Student: The site has a cysteine at the end of a helix, right beside a loop glutamine. It belongs to a LysR family transcriptional regulator from Psychrobacter, and the binder is an antibody Fv.

Target: MLDELIKIDIKTLRSFMAIVECQGVTAAQSRLNVTTSVISGHLTHLEDRLGMTLCHRGRAGFKLTEDGAAVYEACLSFTEAVASFQHQLHYIRQLDSVRGGHIRLCLIDQMPTLFL

Starting binder: VH: EVQLVESGGGLVQPGGSLRLSCAASGFTFSDTWMHWVRQAPGKGLEWVAYINLISGITSYADSVKGRFTISADTSKNTAYLQMNSLRAEDTAVYYCARSYISSGGYLIFAMDYWGQGTLVTVSS VL: DIQMTQSPSSLSASVGDRVTITCRASQSSIHYIAWYQQKPGKAPKLLIYSGTKLESGVPSRFSGSRSGTDFTLTISSLQPEDFATYYCQQGFVGQPWTFGQGTKVEIK

Computed backbone of the complex, before any changes:
């Protein structure tokens, strides 16, 4: 399990998710403050690792493939699991330091590490 | 508290025009998708359009393409639906809704908050 | 061109009954299904998103499931406040969003 996660470059997932949410590379590069070549390289790298075509980009604009839709759904599940894990770690830290106060970890919403 | 308030509905003649407004509050408007969804009397829900406020990209149902225009003014936290060349079959309650942005800022392709709707009646 | 075929169109049930409503997608590539409840004169309310995930504040008696192109909304023990019309919805980038035709759940 973890060995397979180490092979996944989180930056490529971050770029793919941004392309989907912004519906295109231009807005995604602006939102992530990176160049078109960085975004395109990340998408190509992710597609190569997965053996899938996730989206088409051309003069007709951005279009997500069936595989792209499935991968984005998996990305949402992954970031939710990461957020839950981070919440558990924050709770553990608060227990170490909270011996006289109340815990505020329940106010930390699930935030994907890909956008921090 | 998230609120969406539609306005601008009313009676209009076939071939006429009407502009609906959706005033939004309680969330970061520019980070969302805004939708219009309509419901003819006694009928089911019909999706009309969205605007992706992150990128400005729009999408329309085939039944309204070329006649309706969705837009937004982020300085006013307001989405709009410009309806032209209105037909009797456009008679409906029009809801605005937002696409969900989770606490992590992800689009989930669902509408988590809806306005109460504004009635548009197209008749002679 | 994605159609969502919802069944049944109506059903009668008693408080405490287990109720299931099915929505079938016209294409196998559909991954993003939401379920809504609508009471007369009210706006729809989101219950389930992404096929199976419960929206915040929605009672745990509501659940969603998926088998291939079939998506199911289940109410494990029907309550008086659950008598309403239910809609499934698909939505994605680059295509029109569509609703099923609805299922009216009525008191028996």
């Amino acid at each position: 399990m973890l060995d397979e996660l180490i092979k996944i470059d989180i930056k490529t997932l971050r770029s793919f998710m941004a392309i989907v949410e912004c519906q295109g590379v231009t807005a995604a590069q602006s939102r992530l403050n990176v160049t078109t070549s960085v975004i395109s390289g990340h998408l190509t790298h992710l597609e190569d690792r997965l053996g899938m075509t996730l989206c088409h980009r051309g003069r007709a604009g951005f279009k997500l493939t069936e595989d792209g839709a499935a991968v984005y759904e998996a990305c949402l599940s992954f970031t939710e699991a990461v957020a839950s894990f981070q919440h558990q770690l924050h709770y553990i830290r608060q227990l170490d330091s909270v011996r006289g106060g109340h815990i505020r970890l329940c106010l930390i919403d699930q935030m994907p590490t890909l956008f921090l | 508290e998230v609120q969406l308030v539609e306005s601008g509905g009313g009676l209009v003649q076939p071939g006429g025009s009407l502009r609906l407004s959706c005033a939004a509050s309680g969330f970061t408007f520019s980070d969302t998708w805004m939708h219009w969804v309509r419901q003819a009397p006694g009928k089911g829900l019909e999706w009309v359009a969205y605007i992706n406020l992150i990128s400005g990209i729009t999408s329309y149902a085939d039944s309204v393409k070329g006649r309706f225009t969705i837009s937004a003014d982020t300085s006013k936290n307001t989405a709009y639906l410009q309806m032209n060349s209105l037909r009797a079959e456009d008679t409906a309650v029009y809801y605005c809704a937002r696409s969900y942005i989770s606490s992590g800022g992800y689009l989930i392709f669902a509408m988590d908050y809806w306005g109460q709707g504004t009635l548009v009646t197209v008749s002679s | 061109d994605i159609q969502m075929t919802q069944s049944p169109s109506s059903l009668s049930a008693s408080v405490g009954d287990r109720v299931t409503i099915t929505c079938r997608a016209s294409q196998s590539s559909i991954h993003y299904i939401a379920w809504y409840q609508q009471k007369p004169g009210k706006a729809p309310k989101l219950l389930i998103y992404s096929g199976t995930k419960l929206e915040s504040g929605v009672p745990s008696r509501f659940s969603g499931s998926r088998s291939g192109t079939d998506f199911t909304l289940t109410i494990s023990s029907l309550q008086p406040e659950d008598f309403a019309t239910y809609y499934c919805q698909q939505g994605f980038v680059g295509q029109p969003w569509t609703f099923g035709q609805g299922t009216k759940v009525e008191i028996k």

Tutor: All structures and binding effects here come from prediction, with no laboratory measurement behind them. HC and LC mark the binder's heavy and light chains, each numbered sequentially, and residues without a chain label are the target's.

Student: After HC I54→Y in CDR-H2, does the binder hold the target more or less tightly?

Tutor: More tightly, the prediction says. Tyrosine lies against C22 and R31 as isoleucine does, but its flat ring may cover them better. Nearby, HC N52 gains a hydrogen bond to the C22 backbone. This mutant becomes the parent sequence.

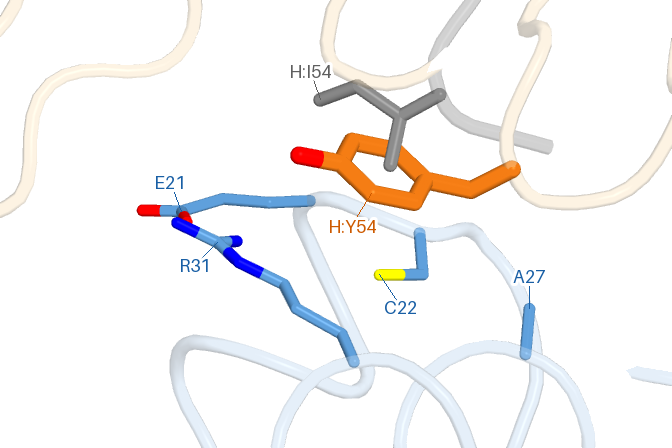
HC I54→Y beside C22 and R31, with the old side chain gray, the new one orange and target residues blue. Here and below, any dashes link polar atoms that lie close in one sampled model; some don't hold up in repeat predictions, and the text doesn't count them.

Student: Does HC S55→K, next door, make a better binder?

Tutor: No, a much worse one is predicted. Serine hydrogen-bonds to the C22 backbone, whereas the lysine mutant has no reliable placement on the target. A long, charged chain probably cannot replace that short link.

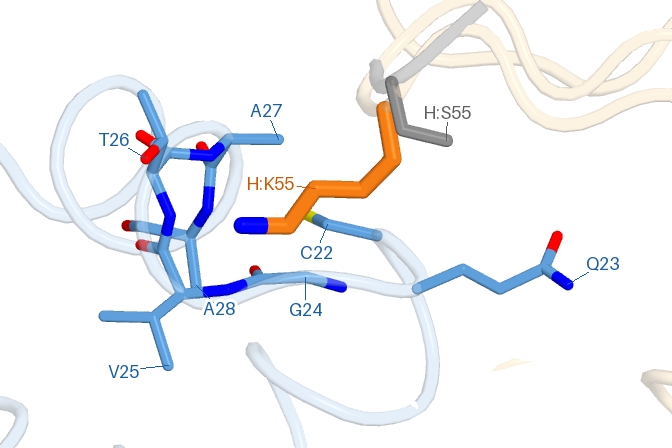
HC S55→K near C22 and Q23, overlaid on the parent's pose.

Student: Tell me what HC G105→L in CDR-H3 does to affinity.

Tutor: It lowers predicted affinity sharply. Glycine only grazes L76, and with leucine the docking becomes uncertain. The loop may need glycine's flexibility or small size here.

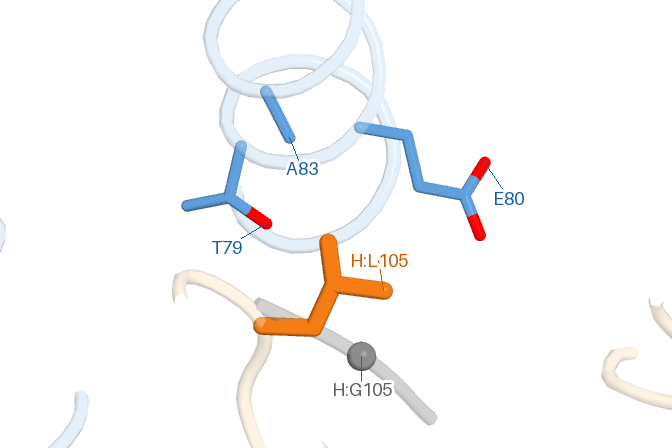
HC G105→L near T79, E80 and A83.

Student: Is binding stronger or weaker with LC H31→R in CDR-L1?

Tutor: Far weaker, as modelled. Histidine rests against E73, and although arginine could in principle pair with that acid, no dependable complex emerges. The contacts leave the reason open.

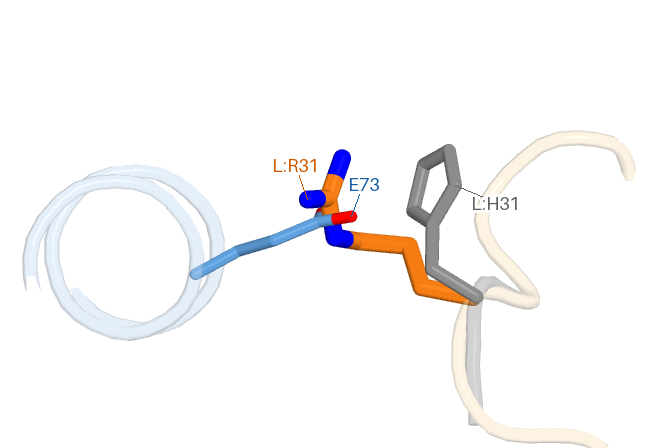
LC H31→R near E73, overlaid on the parent's pose.

Student: What is the expected outcome of LC F92→L in CDR-L3?

Tutor: Probably greatly diminished binding. Phenylalanine nestles among L64, A69 and Y72, while the leucine mutant finds no convincing position. Leucine is hydrophobic too, so the ring's size and shape likely matter.

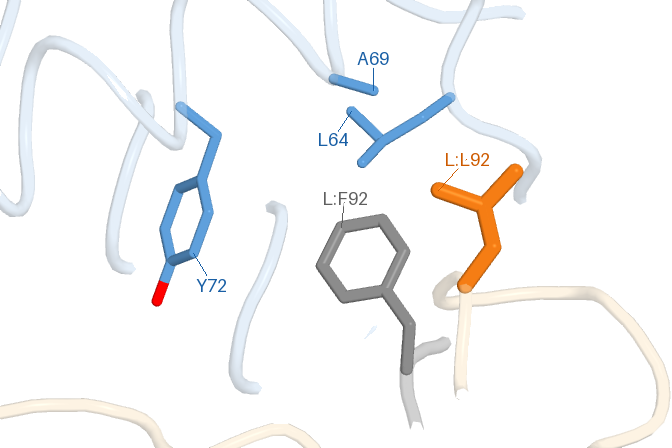
LC F92→L with L64, A69 and Y72.

Student: Does HC G104→R in CDR-H3 tighten or loosen the grip?

Tutor: It loosens the predicted grip. Glycine just brushes T79, and arginine reaches E80 and A83, but without forming a salt bridge. Perhaps its charge is partly buried with nothing to compensate.

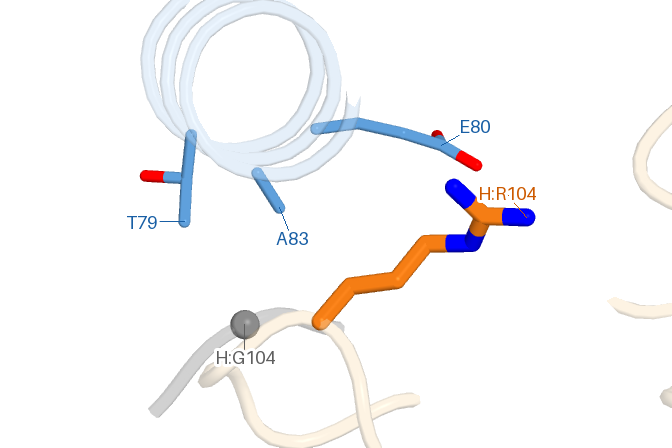
HC G104→R with T79, E80 and A83.

Student: Is the binder any better with HC F109→W, in the same loop?

Tutor: Yes, by prediction. Phenylalanine leans on Y72. Tryptophan keeps that contact, adds a hydrogen bond to Y72 and extends to E21, so its larger ring and NH group plausibly both help. LC F92 also picks up V20. The parent sequence takes this swap.

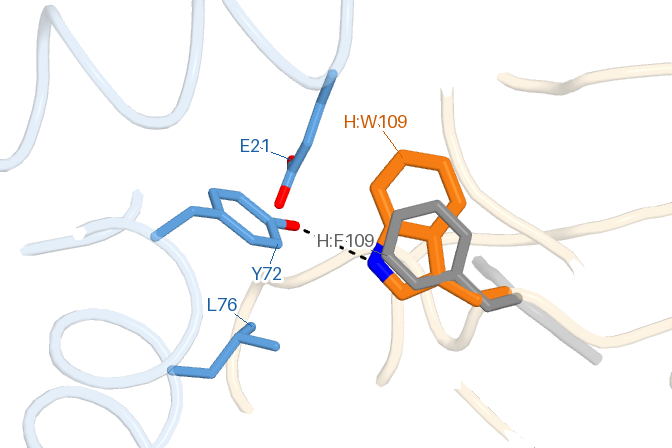
HC F109→W with E21, Y72 and L76.

Student: Tell me how HC W33→T in CDR-H1 affects affinity.

Tutor: Computed affinity drops steeply. Tryptophan hydrogen-bonds to the E21 backbone and lies against Q23. With threonine, presumably too short for either job, the model cannot settle on a binding arrangement.

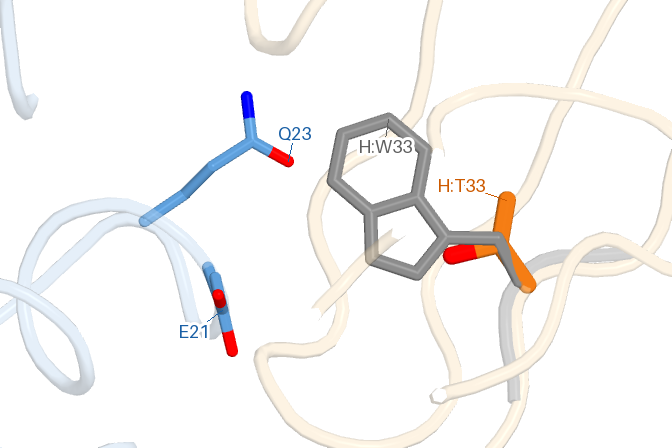
HC W33→T near E21 and Q23, overlaid on the parent's pose.

Student: Pick the word for binding with HC N52→H in CDR-H2: stronger or weaker?

Tutor: Weaker, and by a wide predicted margin. Asparagine hydrogen-bonds to Q23 and to the backbone of E21 and C22. The histidine mutant has no trustworthy pose, suggesting that a bulkier ring cannot reproduce the amide's geometry.

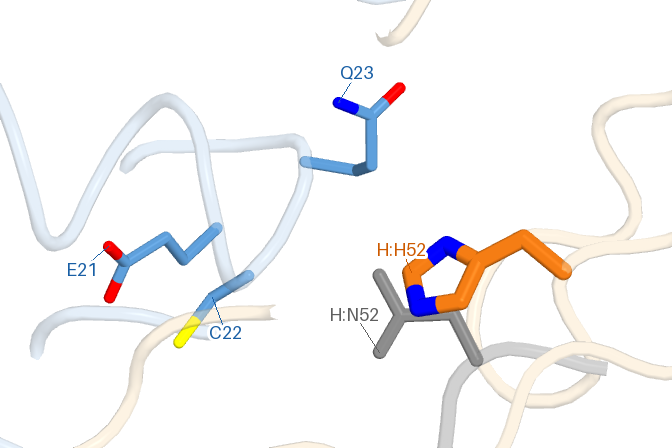
HC N52→H with E21, C22 and Q23.

Student: What should I expect from HC G104→M?

Tutor: Probably improved binding. Glycine hardly reaches T79 and L114, whereas methionine settles against E80 and A83, and HC Y106 gains contact with M17. Arginine touches the same pair, so an uncharged chain may be the difference, though the parent has also changed since that mutant. The methionine joins the parent sequence.

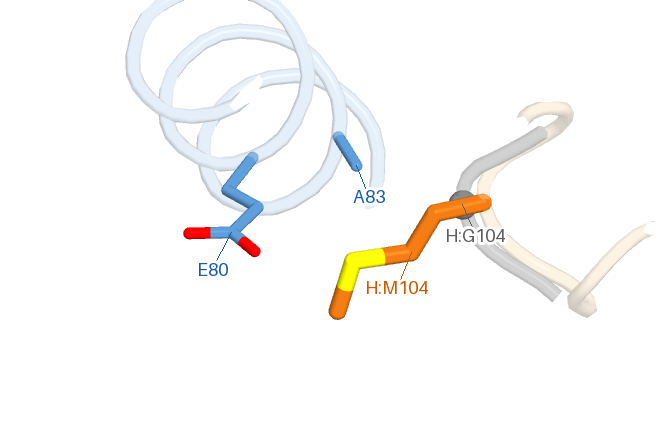
HC G104→M with E80 and A83.

Student: After LC G94→E in CDR-L3, is the target held more or less firmly?

Tutor: Apparently neither; predicted binding is about the same. Glycine has no consistent partner, while glutamate touches K63 and L64 and hydrogen-bonds to the L64 backbone. But LC I30 and LC F92 lose A69, and LC R66 loses its salt bridge to E73, which may cancel the gain. The parent keeps glycine.

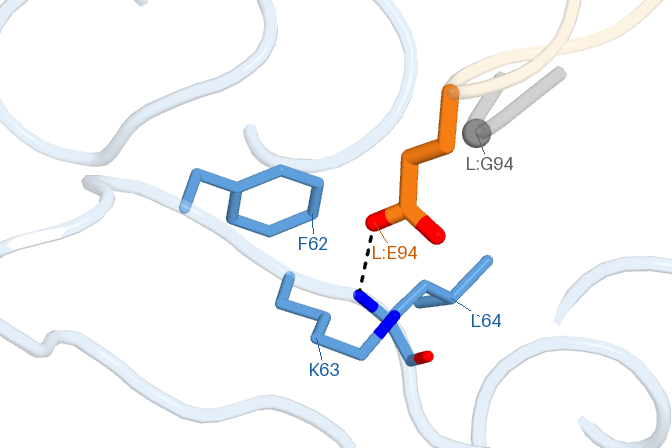
LC G94→E with F62, K63 and L64.

Student: Does LC F92→M improve the binder?

Tutor: No, it is predicted to be far worse. Phenylalanine now touches V20, L64, A69 and Y72, and methionine keeps no lasting hold on any of them. The hydrogen bond from HC N52 to C22 goes too. A flexible chain seems a poor substitute for the rigid ring.

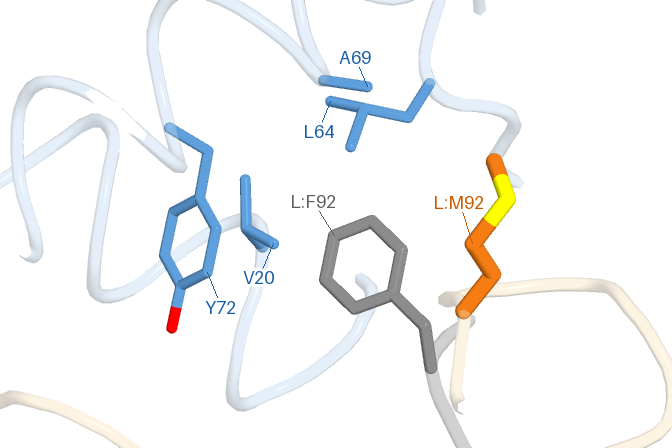
LC F92→M with V20, L64, A69 and Y72.

Student: Tell me what reverting with HC Y54→I does to affinity.

Tutor: It cuts modelled affinity heavily. Isoleucine retains C22 but loses R31. Hydrogen bonds also vanish from HC W33 to E21, HC N52 to C22 and HC Y106 to E80. This agrees with the forward swap and suggests that the tyrosine steadies the wider interface.

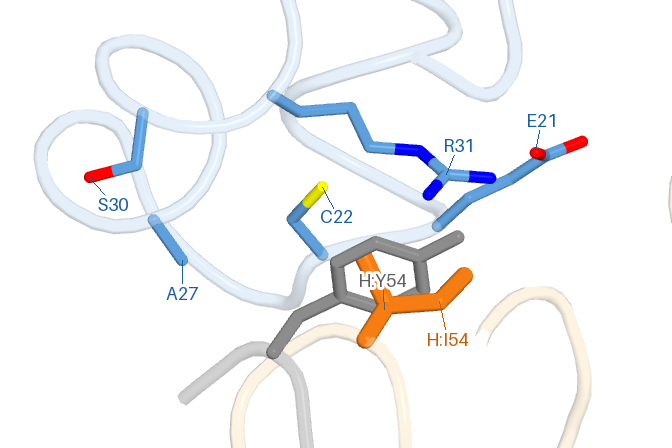
HC Y54→I with C22, A27 and R31.

Student: Stronger or weaker binding for HC W33→Y?

Tutor: Neither; the predictions are about equal. Tyrosine preserves the hydrogen bond to the E21 backbone and trades packing against Q23 for a hydrogen bond to it, though LC R66 loses its bridge to E73. Given threonine's result, a large aromatic with a donor group appears to be what counts. Tryptophan stays.

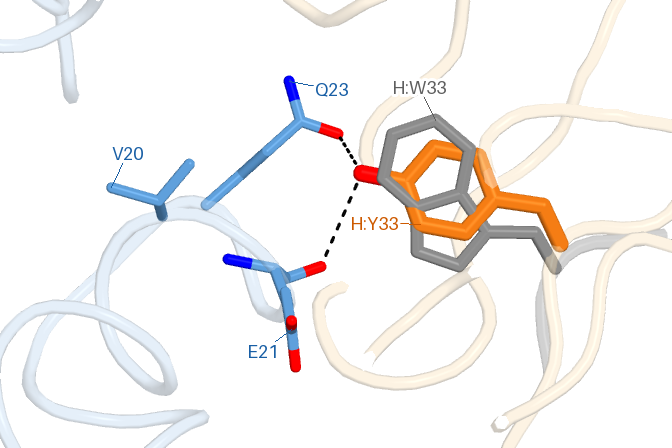
HC W33→Y with V20, E21 and Q23.

Student: What outcome is expected for LC F92→Y?

Tutor: Probably much poorer binding. The ring still meets L64, A69 and Y72 but loses V20, and the hydrogen bonds from HC N52 to C22 and HC Y106 to E80 disappear. The added hydroxyl may sit badly in this largely nonpolar pocket and shift the binder.

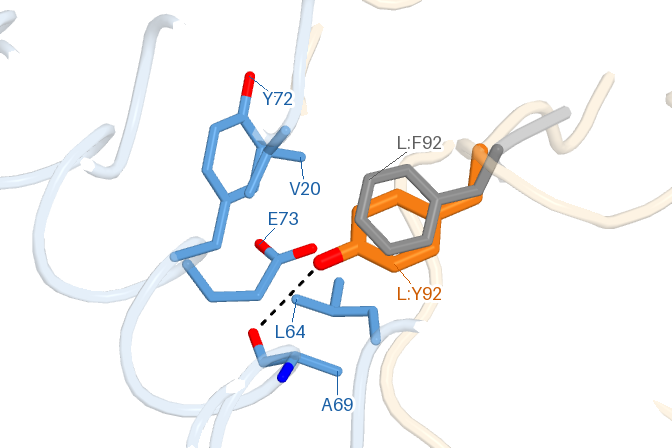
LC F92→Y with V20, L64, A69 and Y72.

Student: After LC Y32→F in CDR-L1, does the binder cling more or less tightly?

Tutor: Predicted binding looks essentially unchanged. Both rings rest on Y72 and L76, so the hydroxyl seems dispensable. HC M104 loses E80 and HC G105 loses a backbone hydrogen bond to R31, at no evident cost. The parent keeps tyrosine.

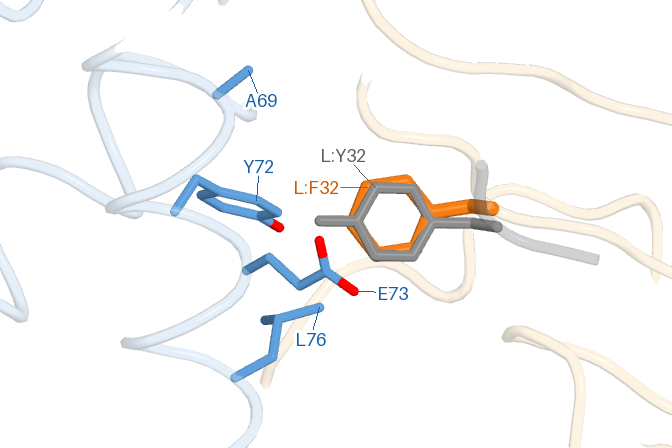
LC Y32→F with Y72, E73 and L76.

Student: Which design comes out best overall?

Tutor: The one carrying HC I54→Y, HC F109→W and HC G104→M. It is predicted to bind far better than the start, with a confidently modelled interface.

Final binder: VH: EVQLVESGGGLVQPGGSLRLSCAASGFTFSDTWMHWVRQAPGKGLEWVAYINLYSGITSYADSVKGRFTISADTSKNTAYLQMNSLRAEDTAVYYCARSYISSMGYLIWAMDYWGQGTLVTVSS VL: DIQMTQSPSSLSASVGDRVTITCRASQSSIHYIAWYQQKPGKAPKLLIYSGTKLESGVPSRFSGSRSGTDFTLTISSLQPEDFATYYCQQGFVGQPWTFGQGTKVEIK

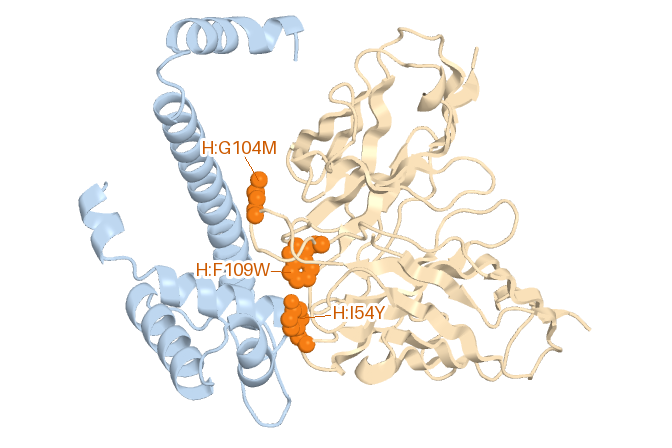
The final complex, with the target pale blue, the binder pale orange and the side chains changed from the start as orange spheres.

Student: So what does this target want from a binder?

Tutor: Around E21, C22 and Q23, the predictions favor compact hydrogen-bonding side chains at HC N52 and HC S55, tryptophan or tyrosine at HC 33, and tyrosine at HC 54 to cover C22 and R31.

Around Y72 they favor rings: tryptophan at HC 109, tyrosine or phenylalanine at LC 32, and specifically phenylalanine at LC 92, which also meets V20, L64 and A69. Uncharged methionine at HC 104 suits E80 and A83. HC Y106 against M17, L76 and T79, and the salt bridges from LC K53 to E80 and LC R66 to E73, also contribute contacts, though no swap tests them directly.

The predictions argue against bulk at HC 52, HC 55 and HC 105, a small residue at HC 33, and leucine, methionine or tyrosine at LC 92. They also disfavor arginine at LC 31 or HC 104, despite the glutamates nearby.